# Side-chain replacements in a nanobody directed at ribosomal protein eL20

An arginine, set on a helix beside two leucines, was the most distinctive residue of a site that otherwise consisted largely of strands bearing hydrophobic side chains and glutamates. The site belonged to large ribosomal subunit protein eL20 from an unclassified Candidatus Bathyarchaeota. All structures and binding effects described here were computed, and none was measured experimentally.

Target sequence: MESSGSPSPRGGELSEVKLYRIKGEIRKPQLLEPMRFEKEIPATRLRDALEKIYCDLGSRHRAKRFQIKILEVEEIERGENL

Starting nanobody: QVQLQESGGGSVQPGGSLTLSCAASGYSLSIYSMGWFRQAPGKENEGVAAILLDGTFTTYADSVKGRFTISRDNAKDTVYLRMNSLKPEDTAIYYCASGNTTLLRRGKWSYWGQGTQVTVSS

Predicted complex (target, then binder):
């Protein structure tokens, strides 16, 4: 049973940090085949999770944003011991 | 306070076209992925299409690929489902949804519209 707890006030209090599973590919001309990735990123908003992915892949693999293809996004439920 | 409202449903003959709209109020659509789901009488709810928050990724159920197109206009806080080459099997109540996912699974979507009926019959 998921318990997301109390609803957070929109725009008035801290937003809950969520876990996002993001799958995709890095597609570069120099790669024989696309490099697949799957990462779980903590963030308060999906946009922030995507930005972290772009920054990480840009730094780690020197991938430009247009070379990174997001193929699946899912908010993952975090377990809660209550 | 957060609401999604579908429109554009109706009756058409097989082979016809319809475009559904879903307008949001109480929040900006630009921060969520959007999806369309449908439920036919006696059938399970089925994911139809989804689009990422910035429009750069779309996915479709196999049953509608090539016939349906999902799109979004974030300036108008609206998402669309253009349905071409409609078949009797497409008859259903169509629901708009928003969430932090692109999966075509009902349980992963947070906010839902009221639904709009699409009927395809001769």
């Amino acid at each position: 049973m998921e318990s997301s707890g109390s609803p957070s006030p929109r725009g008035g209090e801290l937003s809950e940090v969520k876990l996002y599973r993001i799958k995709g590919e890095i597609r570069k001309p120099q790669l024989l085949e696309p490099m697949r990735f799957e990462k779980e990123i903590p963030a308060t908003r999906l946009r922030d999770a995507l930005e972290k992915i772009y920054c990480d892949l840009g730094s780690r693999h020197r991938a430009k944003r247009f070379q990174i293809k997001i193929l699946e996004v899912e908010e993952i439920e975090r377990g809660e011991n209550l | 306070q957060v609401q999604l409202q579908e429109s554009g449903g109706g009756s058409v003959q097989p082979g016809g076209s319809l475009t559904l709209s879903c307008a949001a109020s109480g929040y900006s659509l630009s921060i969520y992925s959007m999806g369309w789901f449908r439920q036919a009488p006696g059938k399970e709810n089925e994911g139809v299409a989804a689009i990422l928050l910035d429009g750069t990724f779309t996915t479709y159920a196999d049953s509608v690929k090539g016939r349906f197109t999902i799109s979004r206009d974030n300036a108008k806080d609206t998402v669309y489902l253009r349905m071409n080459s409609l078949k009797p099997e497409d008859t259903a109540i169509y629901y708009c949804a928003s969430g932090n996912t692109t999966l075509l699974r009902r349980g992963k979507w947070s906010y839902w519209g009221q639904g709009t009926q699409v009927t395809v019959s001769s």

Residues were numbered sequentially along each chain, without an antibody numbering scheme. Of the binder's three complementarity-determining regions, CDR1 lay near target Arg47, CDR2 covered target Leu46, Leu50, Ile70 and Leu71, and CDR3 followed the target strand from Glu72 to Glu75. Each mutant was made from the best binder so far, called the baseline, and compared with it.

## Ile31Asp

The binder bearing Ile31Asp was predicted to engage the target more tightly than the starting design did. In CDR1, isoleucine had only grazed target Arg47, whereas aspartate formed a salt bridge with it. This pairing of opposite charges probably explained the gain, and Asp31 was carried forward.

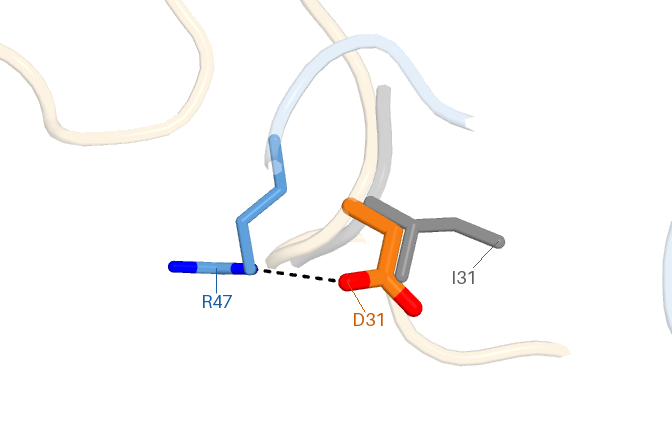
Ile31Asp beside target Arg47, with the old side chain in gray, the new one in orange and the target in blue. In every panel, a dashed line is a polar contact in that particular model; the text counts only contacts that most of the models share.

## Leu53Ala and Leu103Trp

Modelled binding after Leu53Ala and Leu103Trp was much weaker, and no reliable pose emerged. Leu53 in CDR2 had rested on target Leu46, Arg47 and Leu50, and Leu103 in CDR3 on target Glu72 and Glu74. Alanine may have left a gap, or tryptophan may have crowded the strand. Neither was retained.

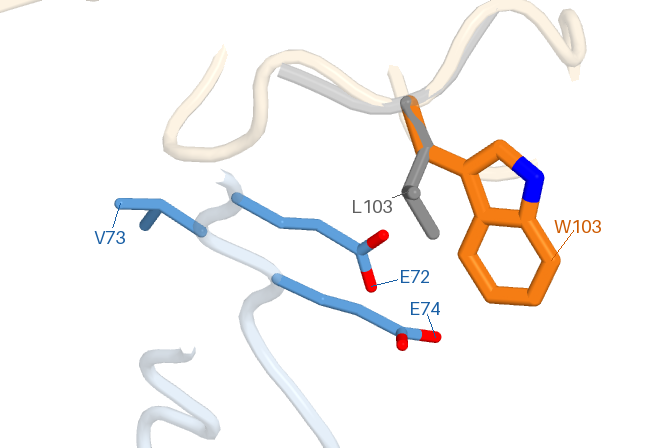
Leu103Trp laid onto the baseline pose, with target Glu72, Val73 and Glu74.

## Asn100Gln and Ser110Lys

According to the prediction, Asn100Gln and Ser110Lys in CDR3 made the binder worse at holding the target. Asn100 had touched target Tyr20 and hydrogen-bonded to Glu75, including backbone to backbone. The longer glutamine lay against target Leu46 instead. Lys110 gained a salt bridge to target Glu13, apparently insufficient compensation, and the baseline stood.

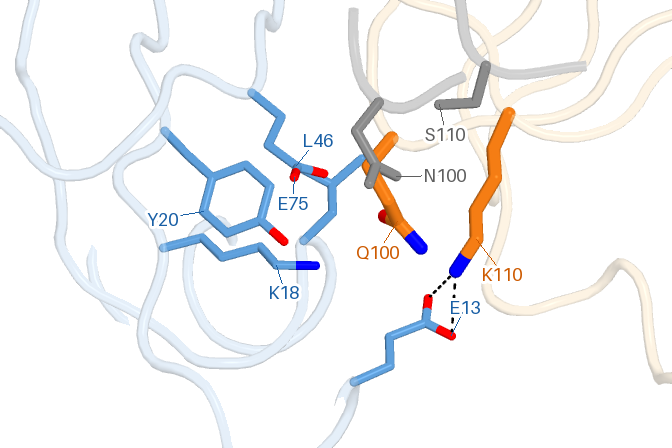
Asn100Gln and Ser110Lys with target Glu13, Lys18, Tyr20, Leu46 and Glu75.

## Thr101Ser and Thr102Ser

In the model, binding after Thr101Ser and Thr102Ser moved downward from the baseline. Both CDR3 serines preserved the hydrogen bonds to the backbone of target Val73. Nearby, binder Arg106 gained salt bridges to target Glu72 and Glu74, while binder Lys108 exchanged its bridge to Glu74 for packing against Glu75. The contacts gave no clear explanation, although branched threonine may have steadied the loop better. Both threonines stayed.

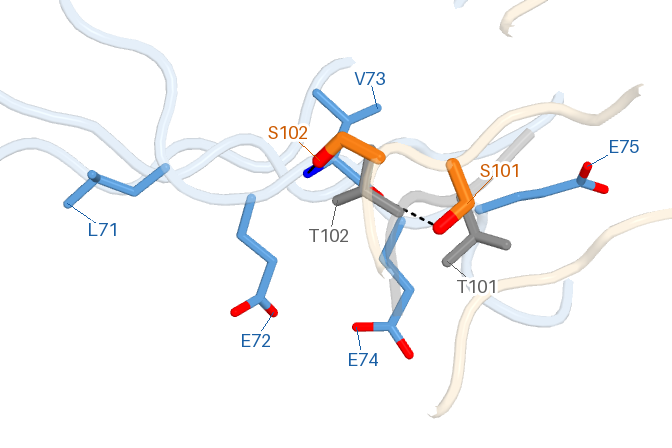
Thr101Ser and Thr102Ser along target residues Leu71 to Glu75.

## Asp31Tyr and Leu52Arg

The binder bearing Asp31Tyr and Leu52Arg was predicted to engage the target far less tightly than the baseline did, and could not be placed with confidence. Tyrosine removed the charge that had paired with target Arg47. Arginine put a charge into CDR2 where Leu52 had met the target's nonpolar Leu50 and Ile70. Either could have been responsible, and both were discarded.

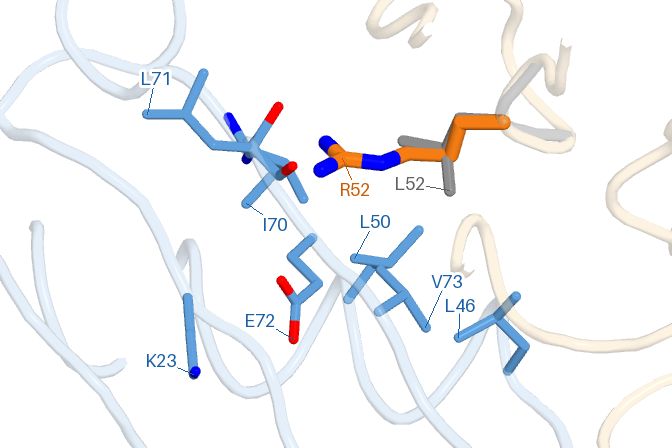
Leu52Arg laid onto the baseline pose, with target residues including Leu46, Leu50, Ile70 and Val73.

## Tyr32Phe and Phe57Leu

Computed binding after Tyr32Phe and Phe57Leu was stronger. Position 32 in CDR1 made no lasting target contact with either ring, and Leu57 in CDR2 lay against target Ile70 and Leu71, as phenylalanine had. Binder Lys108 also gained a salt bridge to target Glu80. This mutant alone could not apportion the credit, and both replacements entered the baseline.

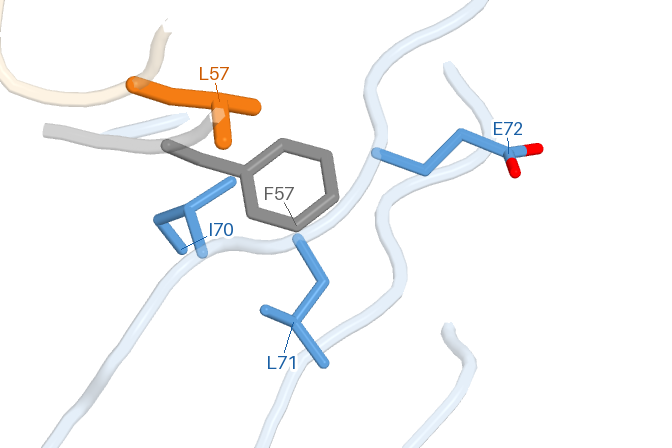
Phe57Leu with target Ile70, Leu71 and Glu72.

## Asp31Glu and Leu52Met

According to the prediction, Asp31Glu and Leu52Met made the binder much worse at holding the target. Glutamate maintained the salt bridge to target Arg47. Leu52 had by now spanned target Leu50 and Val73, but methionine touched only Leu50. Poorer packing was a plausible cause, although a cost from the longer acid could not be excluded. The pair was dropped.

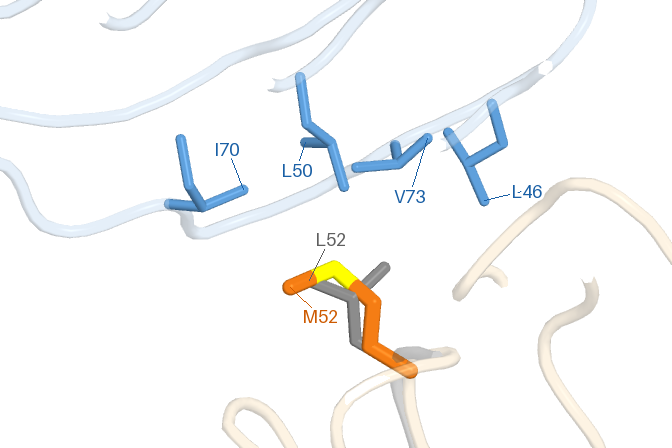
Leu52Met with target Leu46, Leu50, Ile70 and Val73.

## Ser33Phe and Thr102Leu

In the model, binding after Ser33Phe and Thr102Leu fell far below the baseline, leaving no dependable pose. Ser33 in CDR1 had just brushed target Leu46, where a ring may not have fitted. Leucine lacked the hydroxyl that Thr102 had offered the backbone of target Val73. Neither replacement was kept.

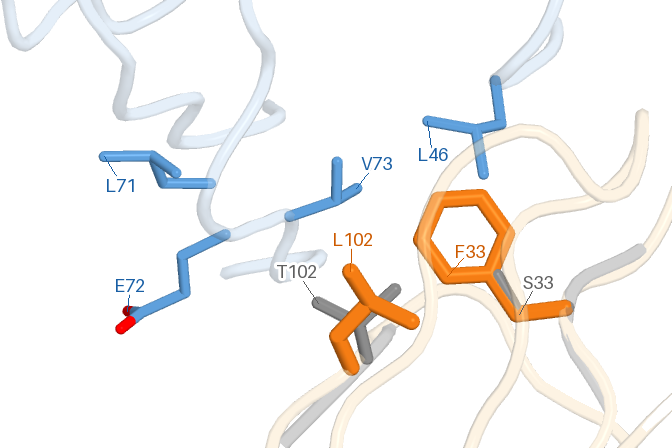
Ser33Phe and Thr102Leu laid onto the baseline pose, with target Leu46, Leu71, Glu72 and Val73.

## Gly26Ser and Leu52Tyr

The binder bearing Gly26Ser and Leu52Tyr was expected to engage the target much less tightly than the baseline did, and its placement was uncertain. Gly26 in CDR1 had made no regular target contact, so the likelier cause was a bulky, polar-tipped ring where Leu52 had fitted against target Leu50 and Val73. The baseline was unchanged.

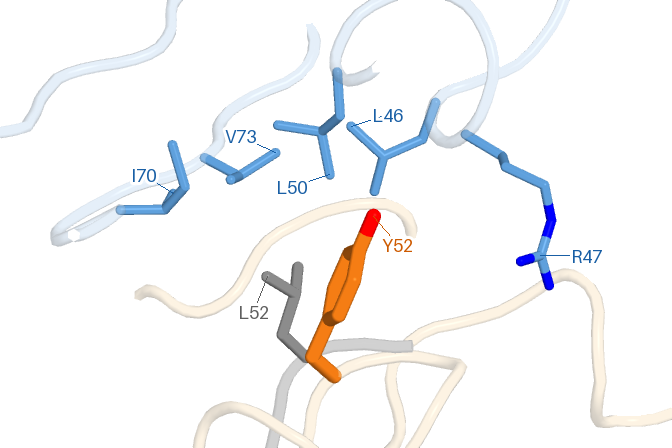
Leu52Tyr with target Leu46, Arg47, Leu50, Ile70 and Val73.

## Leu52Ala and Arg105Asp

Predicted binding after Leu52Ala and Arg105Asp was far weaker, again without a trustworthy pose. Alanine was probably too short to span target Leu50 and Val73. Arg105 in CDR3 had scarcely reached target Glu74, but aspartate there may have been repelled by the acidic strand. The mutant was set aside.

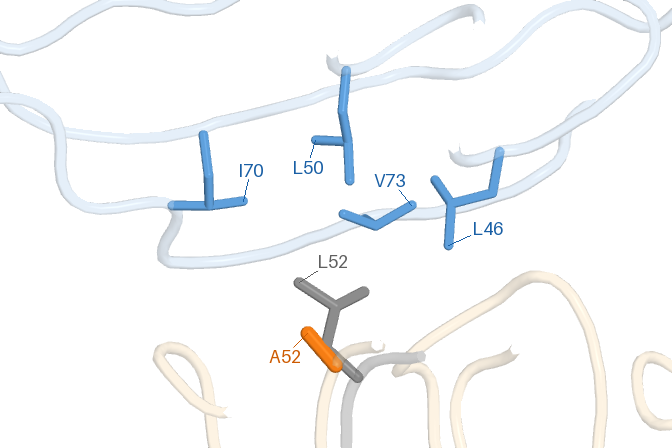
Leu52Ala with target Leu46, Leu50, Ile70 and Val73.

## Leu57Phe

According to the prediction, Leu57Phe made the binder worse at holding the target. Both side chains contacted target Ile70 and Leu71, so the difference presumably lay in finer details of fit. This reversal isolated position 57 and indicated that leucine, which was retained, had contributed to the earlier gain.

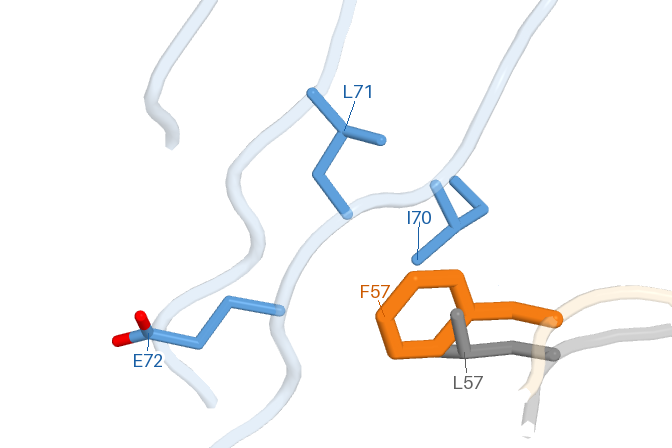
Leu57Phe with target Ile70, Leu71 and Glu72.

## Gly26Ala and Thr102Tyr

In the model, binding after Gly26Ala and Thr102Tyr dropped steeply from the baseline, and the pose was unresolved. Tyrosine probably could not reproduce the close hydrogen bonding of Thr102 to target Val73. Losing glycine might also have strained CDR1 away from the interface. Neither replacement was adopted.

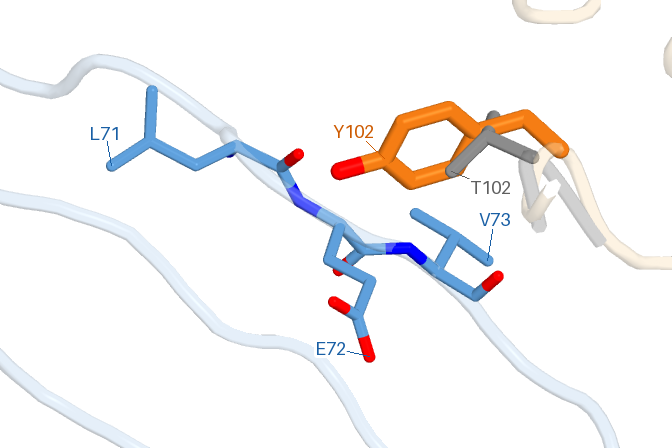
Thr102Tyr laid onto the baseline pose, with target Leu71, Glu72 and Val73.

## Leu53Met

The binder bearing Leu53Met was predicted to engage the target far less tightly than the baseline did. Methionine touched the same target residues, Leu46, Arg47 and Leu50, so the contacts did not explain the loss. The branched, less flexible leucine may have matched the helix better, and it remained.

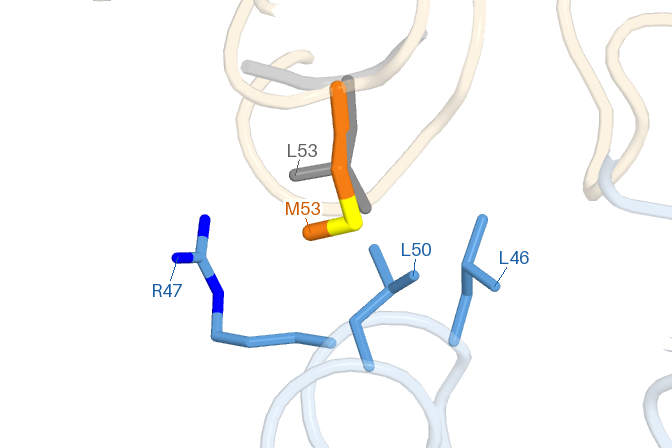
Leu53Met with target Leu46, Arg47 and Leu50.

## Thr101Gln and Tyr111Ile

Modelled binding after Thr101Gln and Tyr111Ile in CDR3 was stronger. Position 101 traded a hydrogen bond to the backbone of target Val73 for packing against Glu74, while position 111 had no consistent contact before or after. Binder Lys108 left target Glu74 and formed a salt bridge with Glu77, and binder Asn100 lost its backbone pairing with target Glu75. These mixed changes did not clearly explain the gain or assign it to either replacement. Both were carried forward.

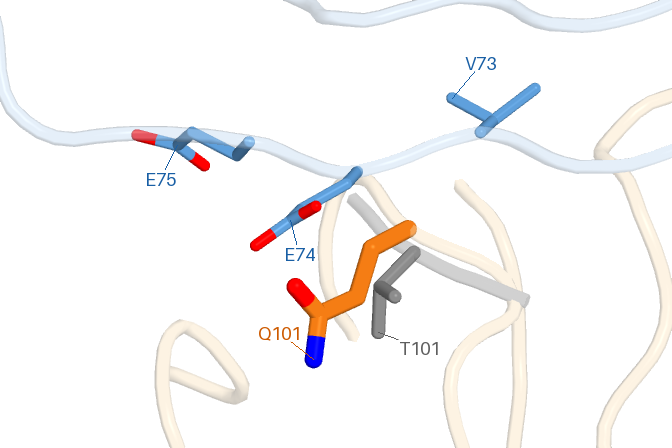
Thr101Gln with target Val73, Glu74 and Glu75.

## Asn100His and Leu103Phe

According to the prediction, Asn100His and Leu103Phe made the binder much worse at holding the target. His100 preserved the contacts with target Tyr20 and Glu75, and Phe103 those with target Glu72 and Glu74, but binder Gln101 no longer rested on Glu74. The rings may have shifted the loop, though this hardly accounted for so large a loss. The baseline stood.

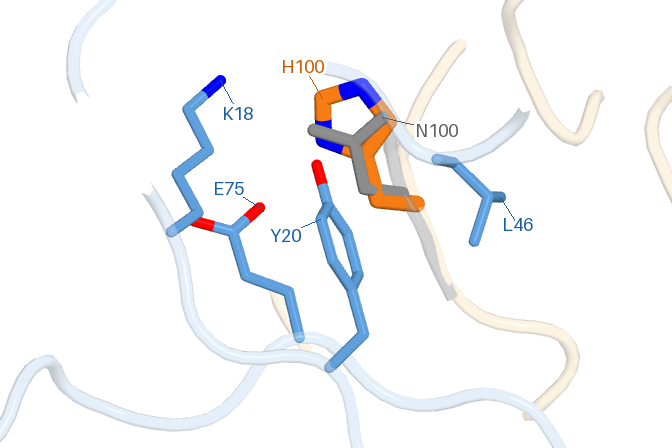
Asn100His with target Lys18, Tyr20, Leu46 and Glu75.

## Ser33Gly and Leu53Glu

In the model, binding after Ser33Gly and Leu53Glu moved sharply downward from the baseline, with no credible pose. Although glutamate might have paired with target Arg47, it probably placed a charge against Leu46 and Leu50, which leucine had covered. Glycine may also have loosened CDR1 near target Leu46. Both were rejected.

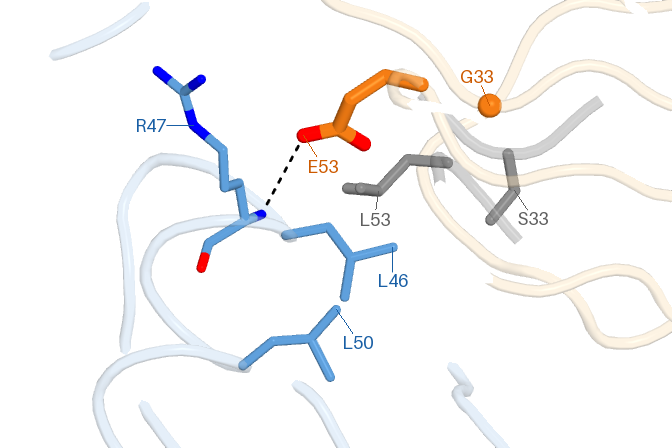
Leu53Glu and Ser33Gly with target Leu46, Arg47 and Leu50.

## The resulting design and the preferences of the site

The best design combined Ile31Asp, Tyr32Phe, Phe57Leu, Thr101Gln and Tyr111Ile. It was predicted to bind far better than the starting nanobody, and its interface was modelled with moderate confidence.

Final sequence: QVQLQESGGGSVQPGGSLTLSCAASGYSLSDFSMGWFRQAPGKENEGVAAILLDGTLTTYADSVKGRFTISRDNAKDTVYLRMNSLKPEDTAIYYCASGNQTLLRRGKWSIWGQGTQVTVSS

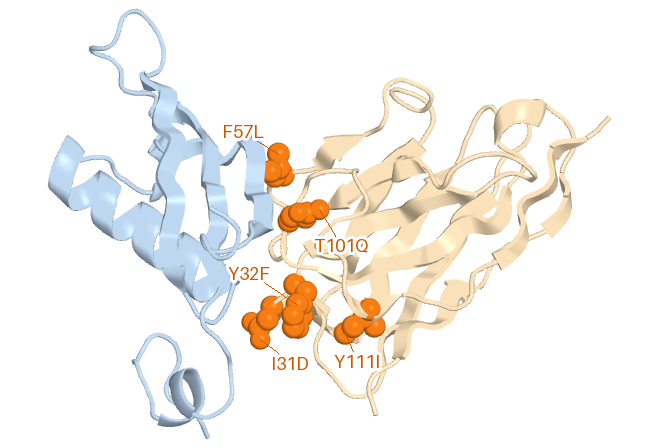
The final complex, with the target in pale blue, the binder in pale orange and side chains differing from the start as orange spheres.

The predictions favored aspartate at binder position 31, opposite target Arg47, and leucines at 52, 53 and 57 over the hydrophobic surface between helix and strand. Single replacements supported the choices at 31, 53 and 57, whereas every alternative at 52 fared poorly in the company of a second change.

Along the acidic strand, the favored binder had Asn100 against target Tyr20 and Glu75, Thr102 hydrogen-bonded to the backbone of target Val73, and Gln101 and Leu103 against target Glu74, all on the evidence of paired replacements. Binder Arg105 and Lys108 supplied complementary positive charge.

The predictions argued against shortening or charging binder positions 52 and 53, or even substituting methionine there, and against added bulk at 33, 52, 57, 100, 102 and 103. Above all, they favored closely fitting aliphatic side chains on the hydrophobic patch, with matched charges around it.